# Editing a nanobody against ribosome-binding factor A

The target is ribosome-binding factor A from Rhodovulum, possibly a single domain of it: MENIAKAIEEVVRDRFADVRIVRVDVEEGQDHDGDQVFFVRVVFDSEIKDLDAAKLSGITRHLRSRLFDLGDERFPYTRFISQADFEGEAA

The starting nanobody, numbered sequentially like the target: QVQLVESGGGLVQAGGSLRLSCAASGYTDGILSMGWFRQAPGKEREGVAAMILNLGKTLYADSVKGRFTISRDKGKNTVYLQMDSLKPEDTATYYCAAMFDVDPFSDPKHWGQGTQVTVSS

Here is the predicted structure of the unmutated complex.
Amino acid sequence: MENIAKAIEEVVRDRFADVRIVRVDVEEGQDHDGDQVFFVRVVFDSEIKDLDAAKLSGITRHLRSRLFDLGDERFPYTRFISQADFEGEAA
Amino acid sequence: QVQLVESGGGLVQAGGSLRLSCAASGYTDGILSMGWFRQAPGKEREGVAAMILNLGKTLYADSVKGRFTISRDKGKNTVYLQMDSLKPEDTATYYCAAMFDVDPFSDPKHWGQGTQVTVSS
Repeated sequence: MENIAKAIEEVVRDRFADVRIVRVDVEEGQDHDGDQVFFVRVVFDSEIKDLDAAKLSGITRHLRSRLFDLGDERFPYTRFISQADFEGEAA
Repeated sequence: QVQLVESGGGLVQAGGSLRLSCAASGYTDGILSMGWFRQAPGKEREGVAAMILNLGKTLYADSVKGRFTISRDKGKNTVYLQMDSLKPEDTATYYCAAMFDVDPFSDPKHWGQGTQVTVSS
């Protein structure tokens, strides 16, 4: 699990090198269909305009490729949330 | 279970406009992206426009940039597709989709029944 979470974080930080990524949280779980998956939460400390939609569009393919190299086929459901919104949710 | 209800399709002359709408209901917690796909007879379903809801980011297929605009109702899981300057090649069944992933064109699991758009020359 720690190796998987670290690998996911590396993919995210590499693809979004121009974005201040505060943290990448990875949790195991089941989706609403009962499939075993990862829930990935990326917290960033930048303006939303700095996120490139084209890079967001391809992130899942990159994550799945990296996970496959580690022998893991679980789908990485990923969300991006600004640090301000993350702090508001936690409150 | 997510329910997706599309409306707004129809027959229109080339150069005309249509506005599609899609409302998500049921298990909508965790929907991160919503969008529109289309499928013409004999072709594969293709992504048209999508929105990453919490970020307000939009993505368009190159073939529709500048002509189609995706938007949403604030605080709701309802999205709209404004289609302007329609061309005969836009003729297709248009499907609303909901994604639980930030990648708006990652293999969506939830589709509406589709609404037909026919553009005559």

All structures here are modeled, and every effect on binding is a prediction drawn from them, not a measurement.

## 1. Y27→H and V102→Q

If you try Y27→H and V102→Q in the binder, what would you anticipate? A decline in predicted binding, with no reliable pose. In the starting design, CDR1's Y27 rests against target H32, while CDR3's V102 shares a backbone hydrogen bond with target T78 and touches T78 and F80. Glutamine may suit that nonpolar spot poorly, but either edit could be responsible.

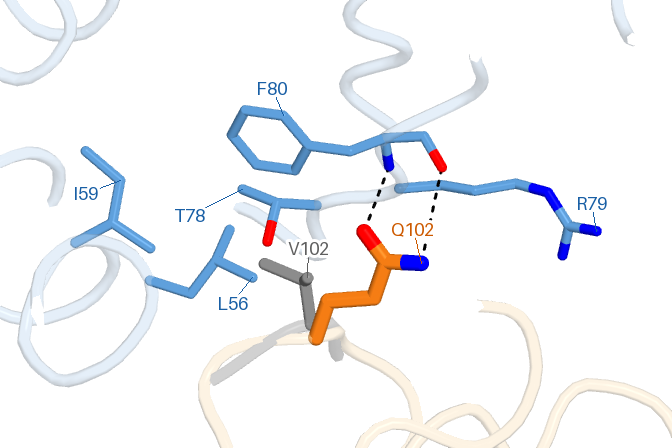
V102→Q near target T78, R79 and F80, with the old side chain gray, the new one orange and target residues blue. Only one of the repeated predictions is pictured each time, with dashes for its possible hydrogen bonds; a bond that most other predictions lack is treated as absent in the text.

## 2. K109→T

Is predicted binding diminished in the K109→T variant? Yes, greatly, and the pose becomes uncertain. CDR3's K109 forms salt bridges with target D31, D33 and D35. Short, neutral threonine probably leaves this acidic cluster without a partner.

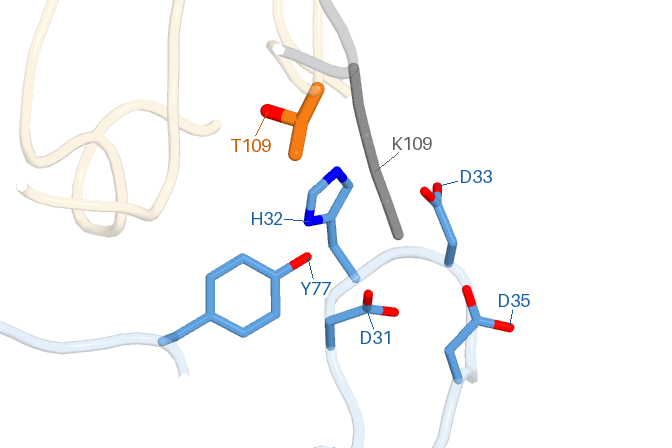
K109→T, laid onto the earlier pose, near target D31, D33 and D35.

## 3. L59→N

Is L59→N an upgrade? No, a large predicted downgrade, with no dependable placement on the target. CDR2's L59 lies against A53 in a target helix. Alanine offers only a methyl group, presumably a poor match for a polar amide.

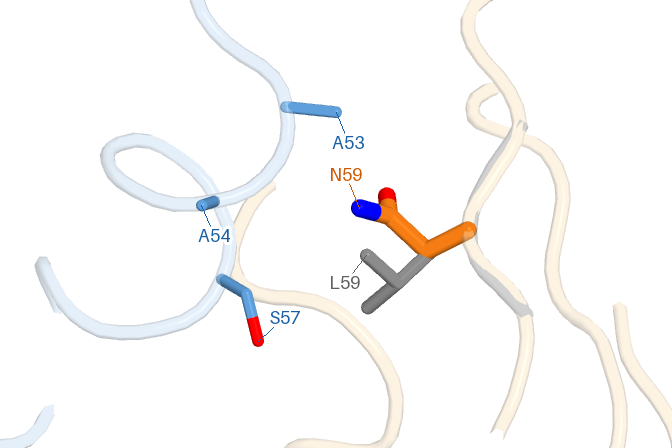
L59→N, laid onto the earlier pose, near target A53, A54 and S57.

## 4. L59→T

What would you expect from L59→T? A steep decline in predicted binding, again without a trustworthy pose. Threonine has a methyl group, but it is shorter and more polar than leucine and may fail to cover target A53.

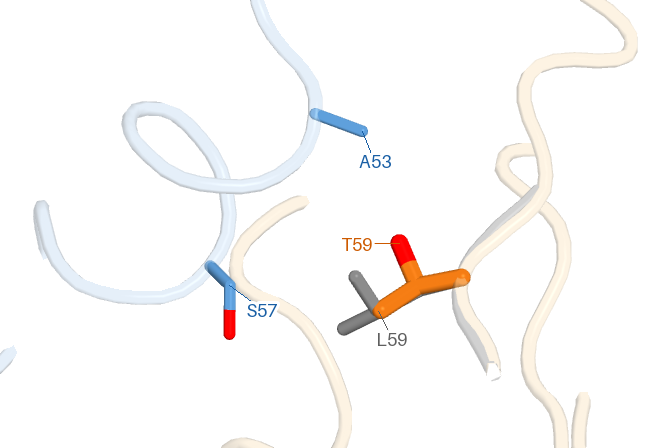
L59→T, laid onto the earlier pose, near target A53 and S57.

## 5. L55→F

Does L55→F diminish predicted binding? No, it is about the same, so leucine stays. CDR2's L55 sits among target F44, I48 and L51; phenylalanine keeps the last two and trades F44 for F80. Binder N54 loses its hydrogen bond to the target's F80 backbone, while binder D103 gains bonds to the backbone of target G58 and I59. This greasy patch seems to accept either hydrophobic side chain.

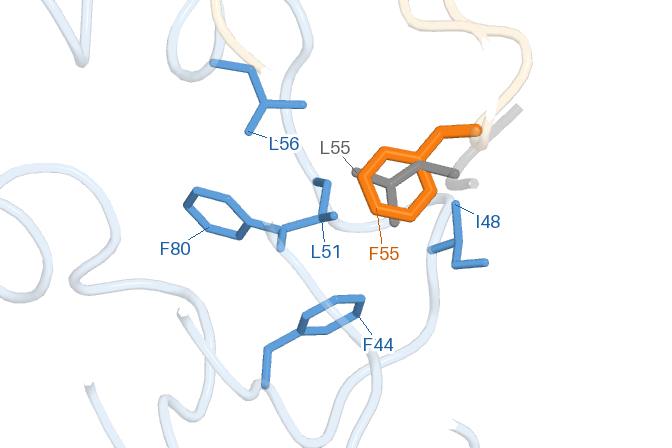
L55→F among target F44, I48, L51 and F80.

## 6. L59→Y and H110→Y

Is combining L59→Y with H110→Y an upgrade? No, a major predicted downgrade that leaves the pose unresolved. Besides removing the leucine beside target A53, it replaces CDR3's H110, which touches and hydrogen-bonds to target H32. A bulkier ring might crowd either site; the effects cannot be separated.

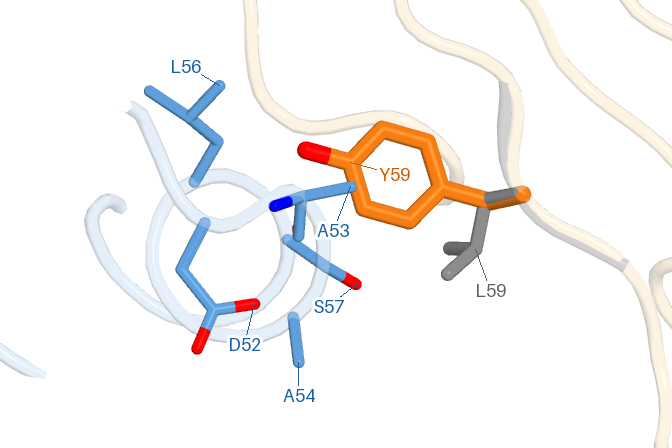
L59→Y, laid onto the earlier pose, near target D52, A53 and S57.

## 7. L32→Q

If you try L32→Q, what outcome would you anticipate? A large predicted improvement, making this variant the current lead. This CDR1 position touches target R79 before and after, and the only added contact is between binder D101 and target T60. A polar amide may be a better neighbor for arginine than leucine is, though the contacts hardly explain so large a gain.

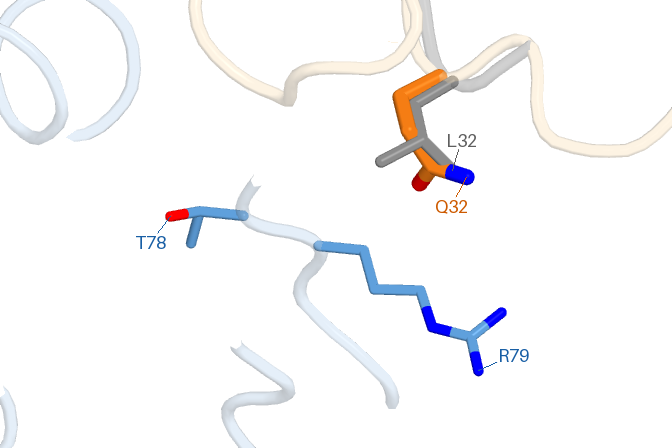
L32→Q beside target T78 and R79.

## 8. L55→Q and D101→Y

Is predicted binding diminished with L55→Q and D101→Y? Yes, severely. Of the hydrophobic target residues around L55, glutamine retains only I48. CDR3's D101 hydrogen-bonds to target T60 and the T78 backbone; tyrosine loses both bonds, though it still touches F75 and Y77. Binder N54 and K57 also lose contacts. Both edits plausibly contribute.

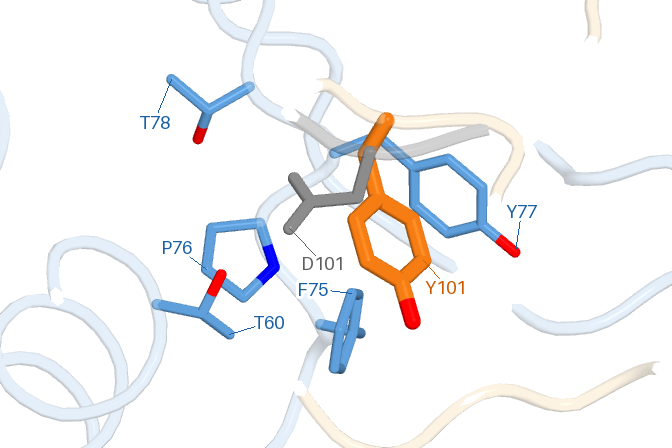
D101→Y near target T60, F75, Y77 and T78.

## 9. D103→E

Is D103→E an upgrade? No, a large predicted downgrade. CDR3's D103 leans on target S57 and T60. Glutamate keeps these, reaches G58, and adds hydrogen bonds to T60 and the T60 and R61 backbone. Meanwhile, binder Y27 leaves target H32 and binder L55 leaves target L56. The extra length may nudge the binder out of place, but the contacts alone do not account for the drop.

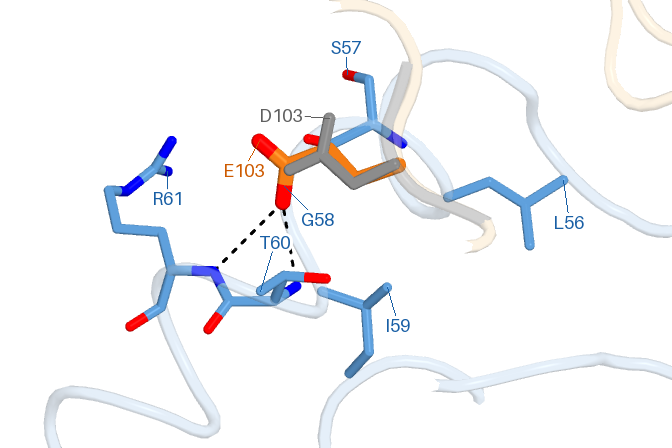
D103→E beside target S57, G58, T60 and R61.

## 10. D101→T and S106→T

What would you expect from D101→T with S106→T? Essentially no change in predicted binding, and neither edit is kept. T101 retains target F75, Y77 and the T78 backbone bond but loses T60. In CDR3, position 106 goes from grazing target F75 to resting on T60, and D103 gains hydrogen bonds around T60. These gains may offset the losses, which include CDR2's contacts with target A53.

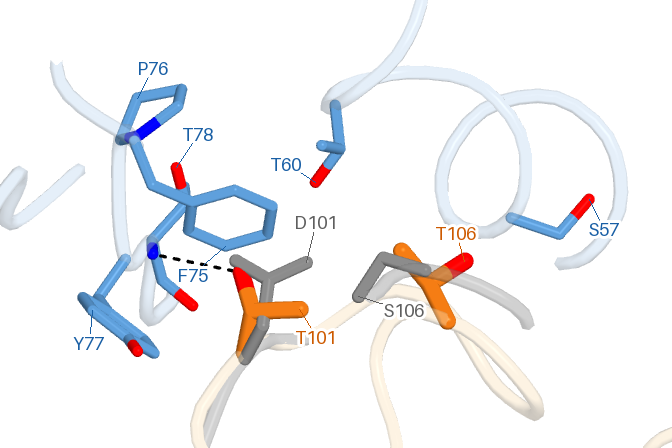
D101→T and S106→T near target T60, F75, Y77 and T78.

## 11. L55→Y

Does L55→Y diminish predicted binding? Yes, sharply. Tyrosine keeps target I48 and touches F80, hydrogen-bonding to its backbone, but gives up F44, L51 and L56. Binder N54 loses its own F80 bond, as it does with phenylalanine. Since phenylalanine is tolerated in the starting design, the hydroxyl is the likelier problem, perhaps drawing the ring off the hydrophobic patch.

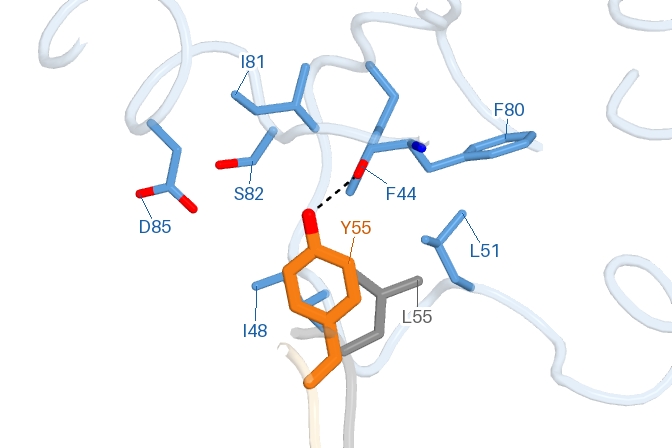
L55→Y near target F44, I48, L51 and F80.

## 12. D101→N and D107→E

Is D101→N with D107→E an upgrade? Yes, a predicted upgrade, and both edits join the current lead. N101 preserves the hydrogen bonds to target T60 and T78 and the contacts with F75 and Y77. CDR3's D107 has no lasting target contact, whereas E107 just brushes F75. Shedding a charge beside aromatic rings may help, as may glutamate's reach, but neither edit is tested alone.

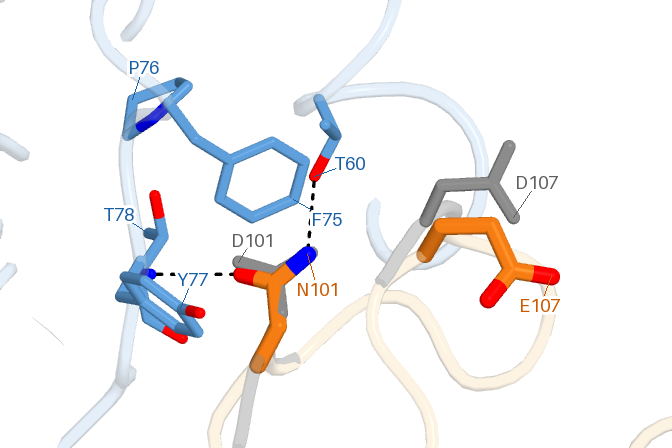
D101→N and D107→E near target T60, F75, Y77 and T78.

## 13. Q32→E

If you try Q32→E, what would you anticipate? A decline in predicted binding. Glutamate looks like a natural partner for target R79, yet it only touches it, as glutamine does, without forming a salt bridge. Binder K109 even gains a bridge to target D33. The contacts leave the decline unexplained; an unpaired charge may be costly here.

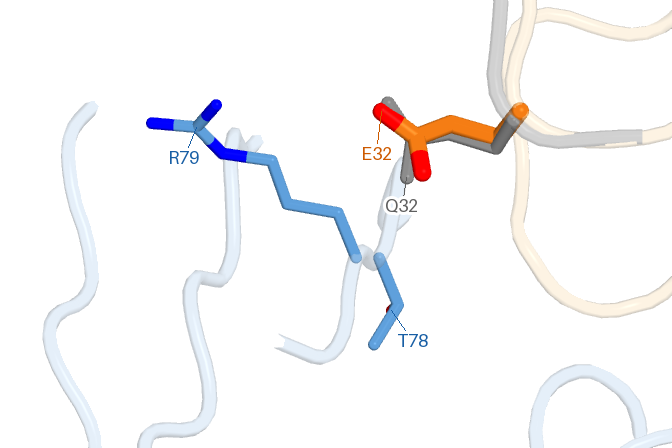
Q32→E beside target T78 and R79.

## 14. N101→S

Is predicted binding diminished in the N101→S variant? Yes, diminished. Serine keeps target Y77 and the T78 backbone bond but loses F75 and the T60 bond. Binder D103 picks up a bond to T60, while binder V102 slips off target L56. Serine is probably too small to fill this site.

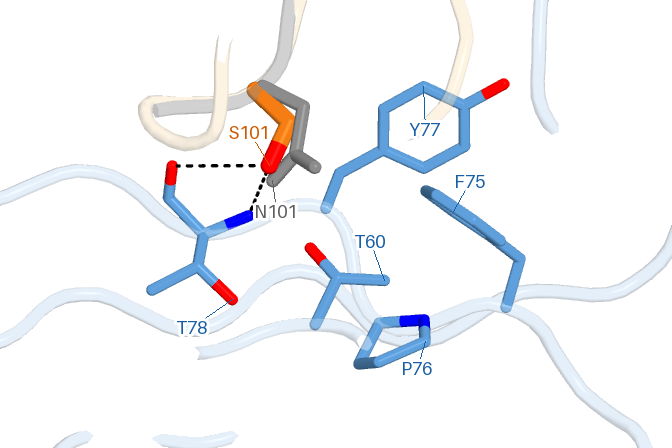
N101→S near target T60, F75, Y77 and T78.

## 15. P108→V

Is P108→V an upgrade? No, a predicted downgrade. CDR3's P108 nestles against target F75 and Y77, whereas valine makes no persistent contact. Binder L55 and V102 also part from target L56. Leaving the two aromatic rings uncovered is a plausible cause.

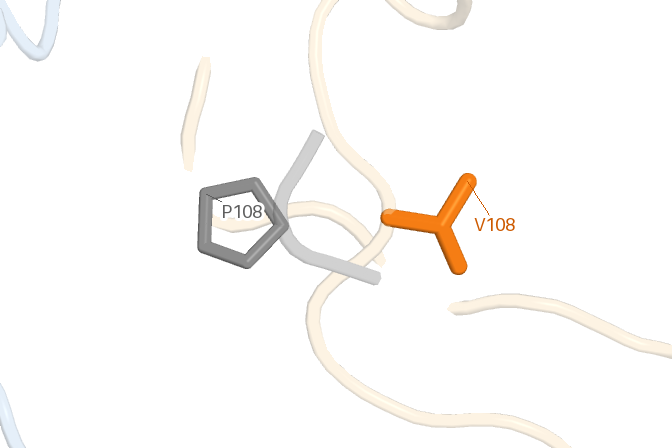
P108→V, with the old binder laid onto the new pose and no target residue near enough to draw.

## 16. N101→T and D103→I

What would you expect from N101→T with D103→I? A large predicted decline, and no credible pose. Threonine at 101 is tolerated in variant 10, so suspicion falls on isoleucine, whose side chain cannot hydrogen-bond near target S57 and T60. The accompanying edits differ, however, so this remains an inference.

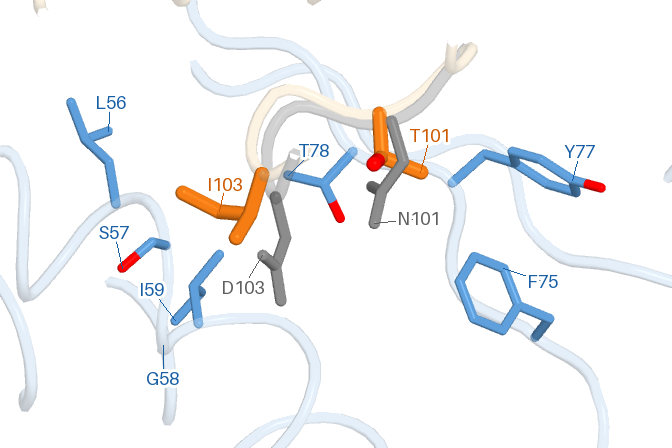
N101→T and D103→I, laid onto the earlier pose, near target S57, F75, Y77 and T78.

## 17. F100→T and D103→T

Do F100→T and D103→T diminish predicted binding? Yes, heavily, and the binder adopts a different pose. CDR3's F100 lies against target Y77, but T100 finds no stable partner. Position 103 moves from target S57 to R79 and F80, bonding to the F80 backbone. Either edit could have unseated the loop.

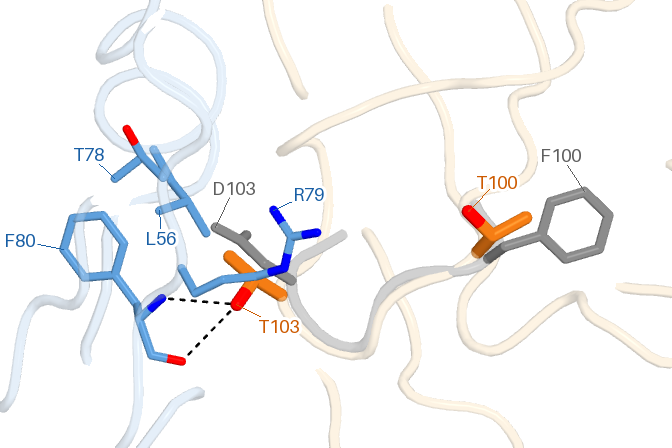
F100→T and D103→T near target T78, R79 and F80, with the old binder laid onto the new pose.

## 18. N101→L

Is N101→L an upgrade? No, a large predicted downgrade. Leucine resembles asparagine in size and still touches target F75 and Y77, but both hydrogen bonds, to T60 and T78, disappear. CDR2 also loses contacts with target I48, L51 and L56. Despite its aromatic neighbors, this position appears to need a compact polar group.

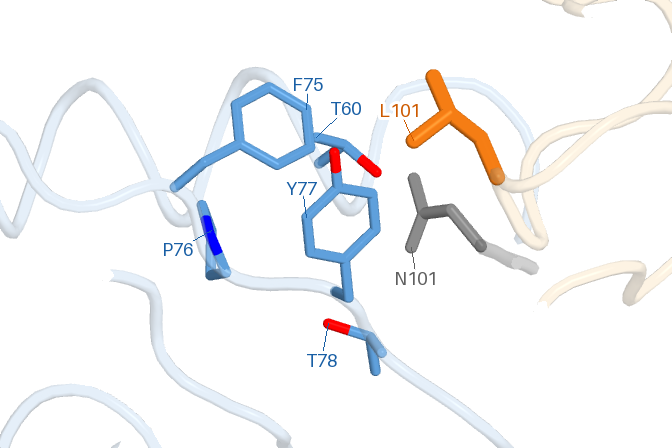
N101→L near target T60, F75, Y77 and T78.

## 19. P108→R

If you try P108→R, what outcome would you anticipate? A predicted improvement, and the edit is kept. Arginine maintains proline's contacts with target F75 and Y77 and adds salt bridges to D31 and D35. Binder Y27 regains target H32, and binder D103 bonds to target T60. The target L56 contacts lost with valine are lost here too, so arginine probably succeeds by covering the rings while reaching the acids.

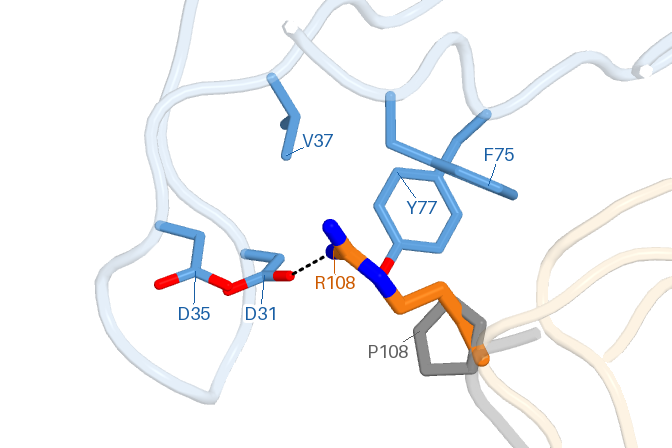
P108→R near target D31, D35, F75 and Y77.

## The final design

Variant 19 is the best overall, carrying L32→Q, D101→N, D107→E and P108→R. Its modeled interface is confident, and its predicted binding is far better than the starting design's.

Final sequence: QVQLVESGGGLVQAGGSLRLSCAASGYTDGIQSMGWFRQAPGKEREGVAAMILNLGKTLYADSVKGRFTISRDKGKNTVYLQMDSLKPEDTATYYCAAMFNVDPFSERKHWGQGTQVTVSS

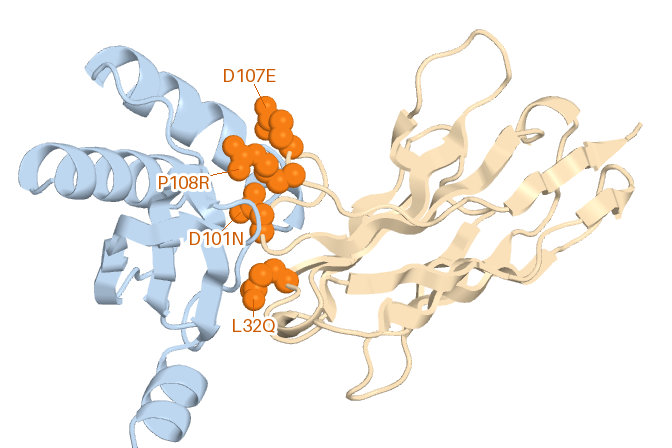
The final complex, with the target pale blue, the binder pale orange and the changed side chains as orange spheres.

## What this target wants

CDR3 carries most of the modeled interface. The predictions favor a compact polar residue at binder 101, ideally one that bonds to both target T60 and T78, as asparagine does. Beside it, V102 pairs with the T78 backbone, F100 meets target Y77, and D103 bonds along the backbone of target G58 to T60. Every variant replacing D103 fares much worse, even with glutamate.

The predictions also favor positive charge facing target D31 and D35. K109 supplies it initially; R108 does so in the final model while also covering F75 and Y77. There, binder E107 pairs with target R64, though its separate benefit is untested.

In CDR2, they favor leucine at 59 against target A53, and leucine or phenylalanine at 55 near the target's hydrophobic patch. Binder N54 and K57 add bonds to the target backbone. In CDR1, neutral, polar glutamine at 32 does best beside target R79.

The models argue against polar replacements at binder 55 or 59, glutamate at 32, serine or bulky hydrophobic residues at 101, valine at 108, and stripping away the positive charge that meets the target's acidic cluster.